Binder design against a DUF2087 domain

The target is a DUF2087 domain-containing protein from Actinomycetes.

Target sequence: MTQGQAGVDRARALADPASFDEIADPGLRRVLRAYLVRGRLPVVPRGGAKRSLLLAYLATAFEPGVRYPESEVNSIVGTWNPDVAALRRYLVDEGLLARQDSVYWRCGGWV

Starting binder: QFEKYYRMFSSMTSREELLEFAQDLIRKVEEYEDEDDDDDDDDDFIEDYKELINFLDYYLLVQQ

A model of the two together, with the target as the first chain:
Amino acid sequence: MTQGQAGVDRARALADPASFDEIADPGLRRVLRAYLVRGRLPVVPRGGAKRSLLLAYLATAFEPGVRYPESEVNSIVGTWNPDVAALRRYLVDEGLLARQDSVYWRCGGWV
Amino acid sequence: QFEKYYRMFSSMTSREELLEFAQDLIRKVEEYEDEDDDDDDDDDFIEDYKELINFLDYYLLVQQ
């Protein structure tokens, strides 16, 4: 199993409503219920704490210590929304992923 | 905008999945609108969801 496929599997699990019930933080739980719809993220919060919480949660699809080529990042974030370039940018801008030479790795996120 | 919606819907494998997605969007719109005074939360995802629902109705009508 590739690291990209493991990330896809984690991405799908993160967006599964069964996972929301196990979130202790009610603020995060509320954001997940509002913005994740049957495994997809049709819209991204426009900013503020909601956006930061949501992106930090989704960043956990990426395993610490793993380096992902851009194509694998696209496969992972593409499970949520086809605008993969926007999602990559959001994750980097929030300090959740870092990148160099089209290779990405996790540098933040929910624990 | 409509291209993003089309791409997302075309990635779903069945009409049943599309209908369930629409039902969940409708439920979220209804749930959020039950909070009567929550206009201008600096977030307008309800309007985006209403737009999605309208497009999905059209998409399902023309789908083979």

The structures and effects we discuss are predictions from a structural model, plausible but never verified by measurement.

We begin with the binder mutant E20W, F21L, F45Y, whose predicted target binding is diminished. In the parent sequence, E20 in helix 2 forms a salt bridge with target R38, and F21 lies against target V37, R38, R40 and P42. F45, in helix 3, rests on target A34 and Y35. The mutant has no reliable placement, so we cannot single out a cause.

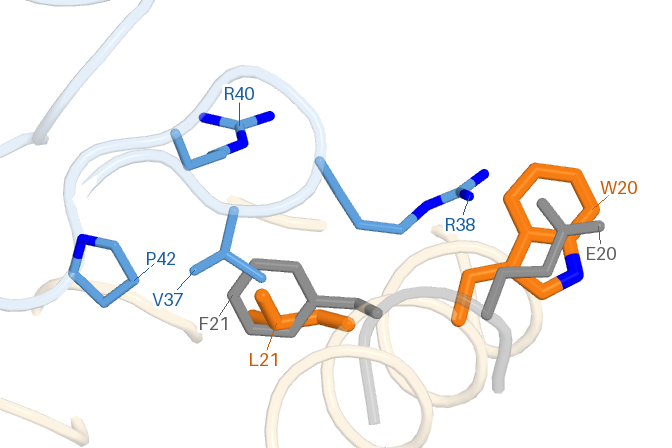
Binder edits F21L and E20W near target V37, R38, R40 and P42, with old side chains gray, new ones orange and target residues blue. Here and below, any dashes link polar atoms that lie close in one sampled model; the description keeps to bonds found in a majority of the models.

The binder with F45L is a stronger predicted hit than the parent sequence. Leucine keeps target A34 and Y35 and adds V43, while binder D42 gains salt bridges to target R30 and K50. A flexible aliphatic side chain may fit this hydrophobic patch better than a rigid ring. We carry F45L forward.

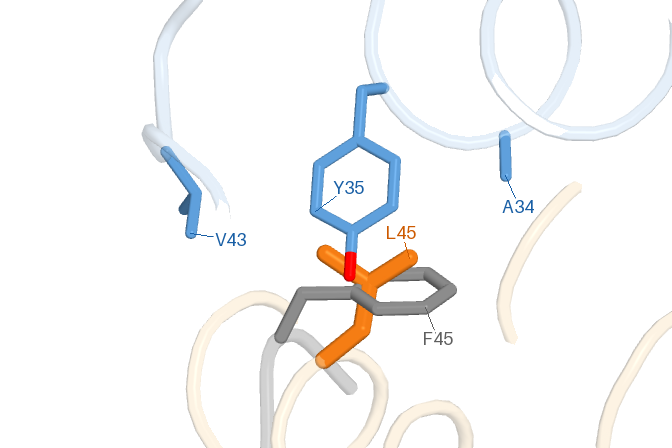
F45L beside target A34, Y35 and V43.

Introduced together, K28R, D37Y and L45A are a large predicted setback for binding. In the parent sequence, K28 in helix 2 hydrogen-bonds to the target's R33 backbone, and the loop residue D37 pairs with target R30. The edits remove that acid and most of the side chain at 45, and the model cannot dock the mutant with confidence.

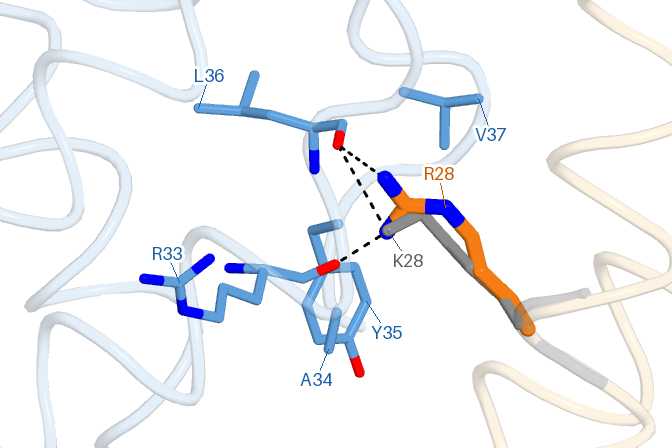
K28R near target R33 through V37.

Against the parent sequence, the E20G mutant ties on predicted affinity. The salt bridge to target R38 gives way to a backbone hydrogen bond, and binder K4 picks up target D83. The bridge seems dispensable, perhaps because water competes for both charges. We keep E20.

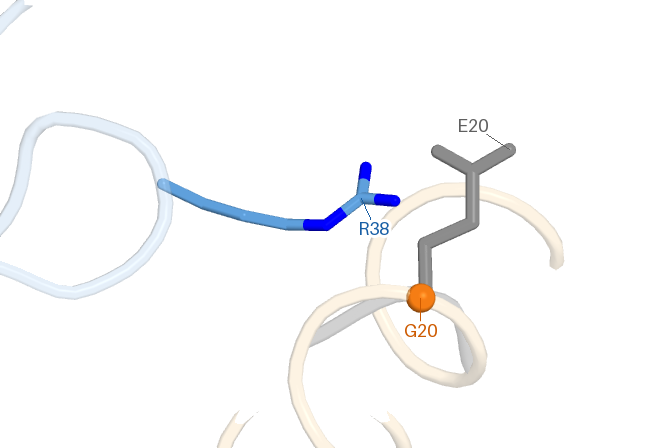
E20G beside target R38.

Should L45V be adopted, the target is expected to be held more weakly. Of target A34, Y35 and V43, valine retains only Y35, and binder Y32 also loses target A34. Valine is probably too short to span the patch, and its branching near the backbone suits a helix less well. Leucine stays.

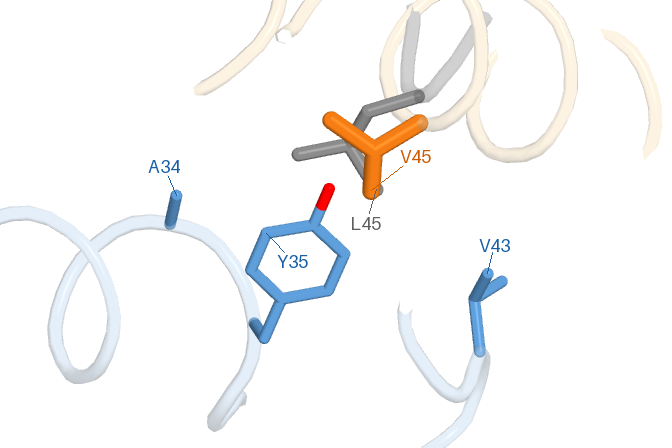
L45V with target A34, Y35 and V43.

For the mutant F21M, Y32I, Y49L, modelled target binding is diminished. Methionine keeps target V37 and R38 but loses R40 and P42, and I32 leaves target A34. Binder Y49, in helix 3, hydrogen-bonds to the target's A34 backbone and leans on V43, whereas leucine has no hydroxyl and only grazes V43. Three rings go at once, so any could be responsible.

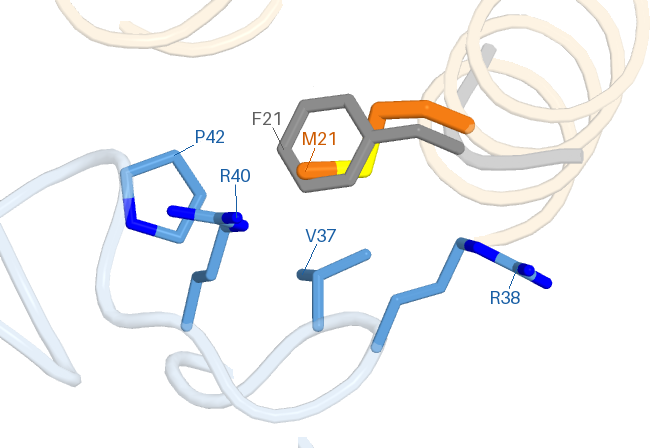
F21M with target V37, R38, R40 and P42.

The binder with E20Q is predicted to be a comparable hit to the parent sequence. Glutamine still lies along target R38, with a hydrogen bond replacing the salt bridge. As with glycine, the charge here appears optional, and the parent sequence stands.

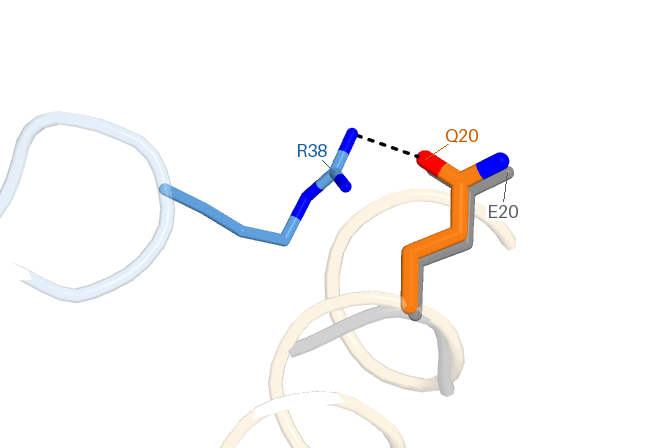
E20Q beside target R38.

Introduced alone, L45A is a large predicted setback for binding. A methyl group presumably cannot cover target A34, Y35 and V43 as leucine does, and no dependable pose emerges. This edit would be enough to explain the earlier result with K28R and D37Y, leaving their effects unknown.

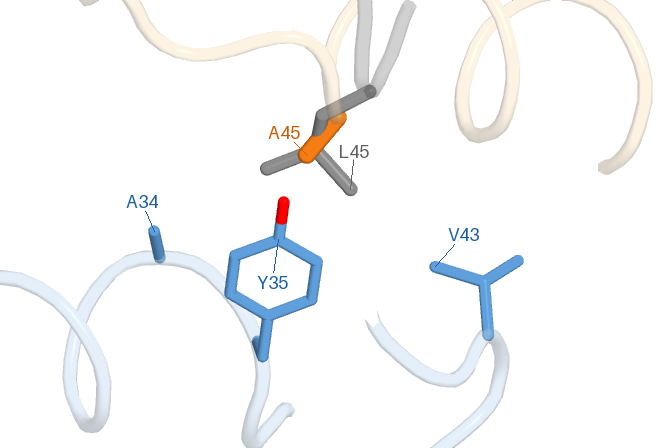
L45A near target A34, Y35 and V43.

Against the parent sequence, the E20Q, K28L, L45K mutant loses on computed affinity. Q20 still touches target R38, but L28 gives up the hydrogen bond to target R33, and K45 contacts only target Y35. Since E20Q is neutral alone, suspicion falls on the other two. Lysine at 45 brings a charge to a hydrophobic patch, which is likely unfavorable.

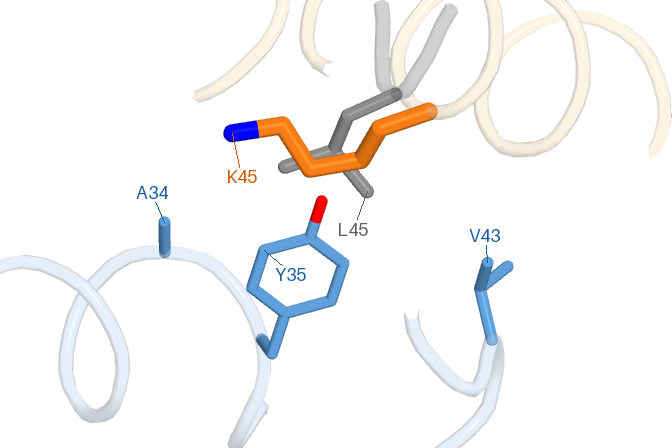
L45K with target A34, Y35 and V43.

Should S11T, M12F and D24S be adopted, the target is predicted to be held more tightly. T11, in helix 1, preserves the hydrogen bond to target R40, and F12, in the following loop, takes over methionine's contact with that arginine. S24, in helix 2, still touches target R38 but without a salt bridge. An aromatic ring can pair well with arginine, though the contacts do not reveal which edit helps. All three enter the parent sequence.

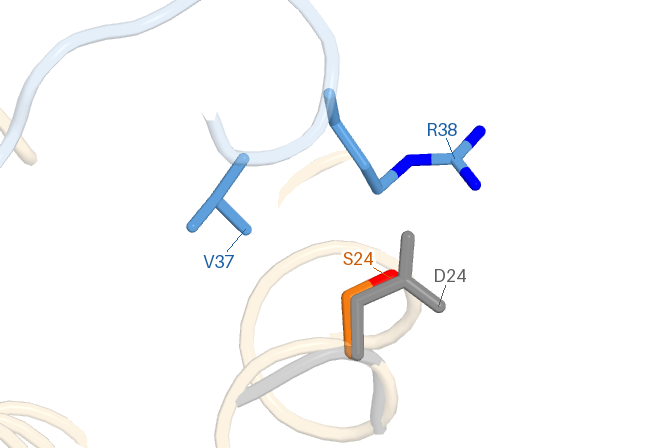
D24S near target V37 and R38.

For the mutant E20T, F21L, D42V, predicted target binding is diminished. T20 touches target R38 without a salt bridge, and V42, in helix 3, loses the bridges to target R30 and K50. L21 keeps only target R38, losing V37, R40 and P42. Position 20 has tolerated other changes, so the other two edits are likelier causes.

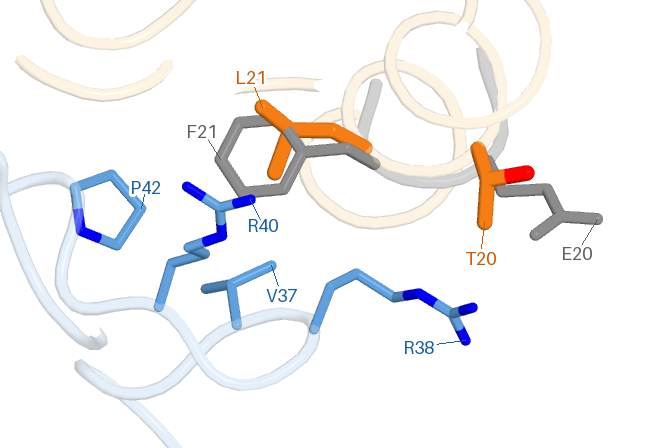
F21L and E20T with target V37, R38, R40 and P42.

The binder with F12L, S24R and Y49I is a far weaker predicted hit than the parent sequence. Its placement is uncertain, so we reason from the old contacts. The edits remove the ring beside target R40, put a positive charge next to target R38, and delete the hydroxyl that reaches the target's A34 backbone. Each could plausibly hurt.

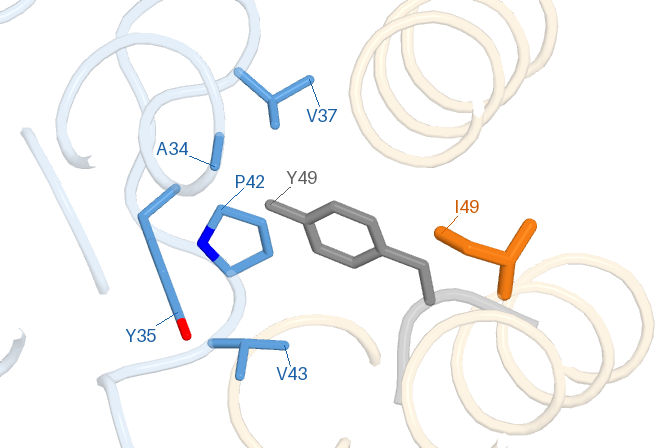
Y49I, laid onto the parent sequence's pose, near target A34, Y35, V37, P42 and V43.

Introduced into this binder, F21L, L25E and D41H are a large predicted setback. In the parent sequence, F21 and L25, a turn apart in helix 2, both cover target V37, while D41 in helix 3 touches target K50. The mutant finds no trustworthy pose. Shrinking one hydrophobic residue and charging its neighbor may spoil the cover over V37.

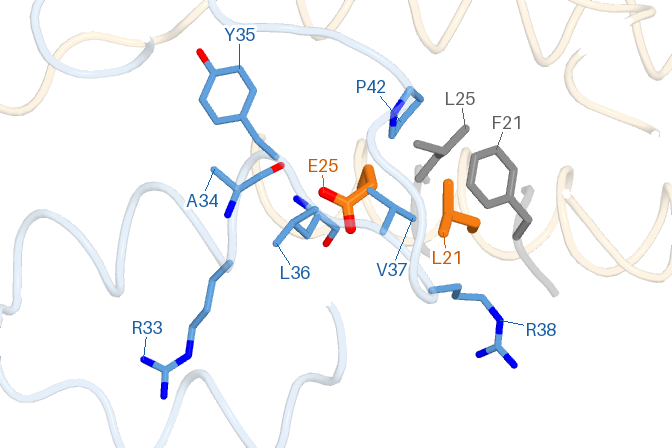
F21L and L25E, overlaid on the parent sequence's pose, near target R33 through R38 and P42.

Against the parent sequence, the K4F, F21S, Y32V mutant loses heavily on predicted affinity. K4, in helix 1, pairs with target D83, and Y32, in helix 2, meets target A34. Phenylalanine cannot make that salt bridge, valine has less reach, and serine offers little in place of F21's broad face. With no reliable pose, these explanations remain inferences.

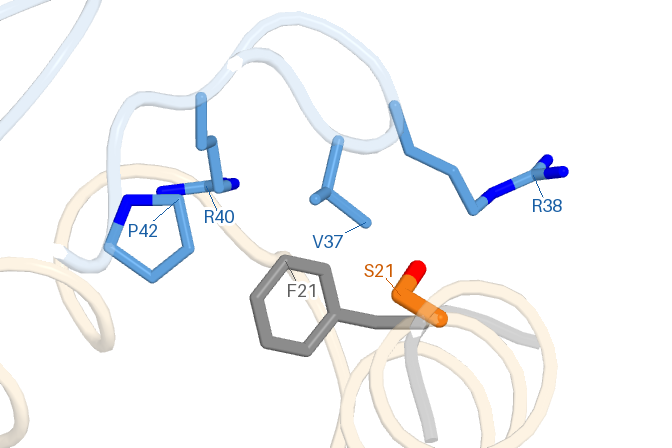
F21S, superposed on the parent sequence's pose, near target V37, R38, R40 and P42.

Should M8L be adopted, the target is expected to be held more tightly. Both side chains sit in helix 1 against target P42 and P82. Elsewhere, binder R7 gains a salt bridge to target D83, while binder D39 loses target R30 and L45 loses target V43. These contacts give no clear explanation, although the less flexible leucine may settle against the prolines at lower cost. We carry M8L forward.

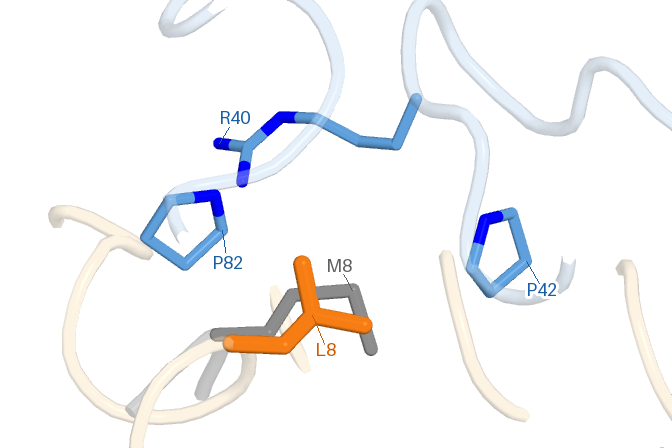
M8L with target R40, P42 and P82.

For the mutant E20D, L25P, D48E, modelled target binding is greatly diminished. D20 keeps the salt bridge to target R38, but P25 leaves target V37, and E48, in helix 3, trades a bridge to target R46 for contact with V43. Binder L8, F21 and K28 also lose contacts. Proline may distort helix 2, which would account for such widespread losses.

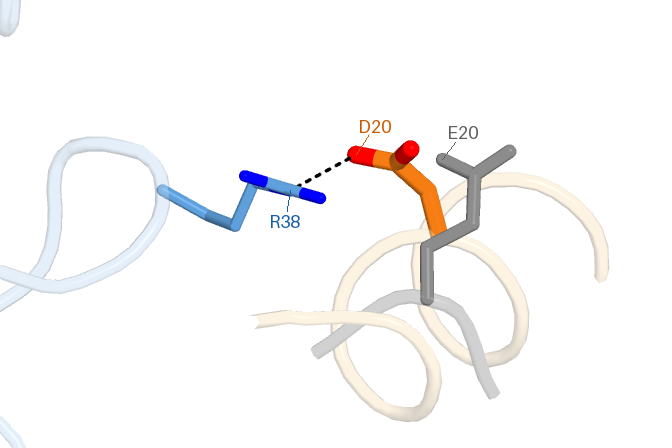
E20D beside target R38.

The binder with K28F, D42I and D43I is a stronger predicted hit than the parent sequence. F28 gives up target R33 and V37 to rest on A34. I42 loses its salt bridges but lies against target K50, which now pairs with binder D41. Position 43 has no steady contact before or after. Binder L45 regains target V43, and Y49 adds target V37. Extra hydrophobic contact may outweigh the lost polar bonds, but no edit is isolated. We keep all three.

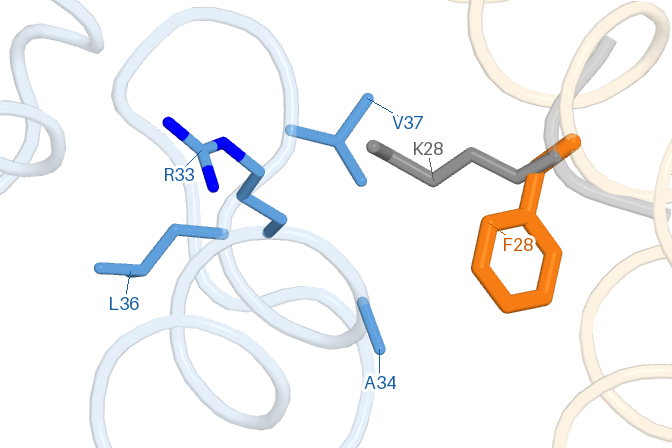
K28F near target R33, A34, L36 and V37.

That mutant is the best overall. It carries M8L, S11T, M12F, D24S, K28F, D42I, D43I and F45L, and its predicted binding is far better than that of the starting binder, with a confidently modelled interface.

Final binder: QFEKYYRLFSTFTSREELLEFAQSLIRFVEEYEDEDDDDDDIIDLIEDYKELINFLDYYLLVQQ

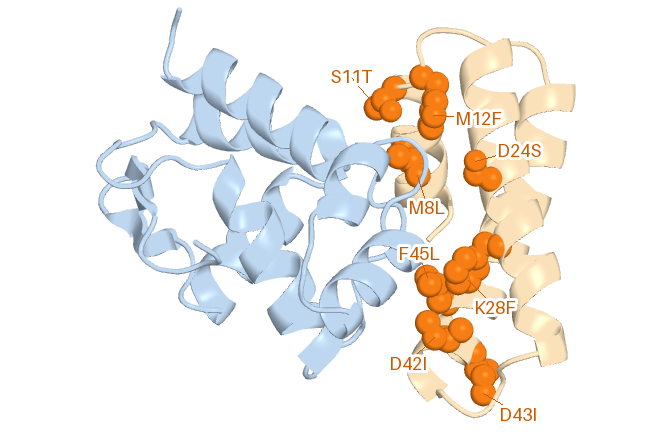
The final complex, with the target pale blue, the binder pale orange and side chains that differ from the start as orange spheres.

So what does this target want? The predictions favor hydrophobic cover over its A34, Y35, V37, P42, V43 and P82. The clearest evidence is for leucine at binder position 45, which beats phenylalanine, valine and alanine, and leucine at 8, which beats methionine. They also favor keeping the broad ring of F21, the hydrophobic L25 and the hydrogen-bonding Y49, although these are only ever changed alongside other edits. T11, F12, S24, F28, I42 and I43 are supported only as members of their groups.

Around that core, binder acids meet the target's basic residues: E17 with R40, D44 and D48 with R46, and D39 and D41 with K50. Yet not every salt bridge is needed, and position 20 accepts glycine or glutamine. The predictions argue against short side chains at 45 and, more tentatively, against replacing the rings at 21 and 49, placing charges at 25 or 45, or putting proline in helix 2.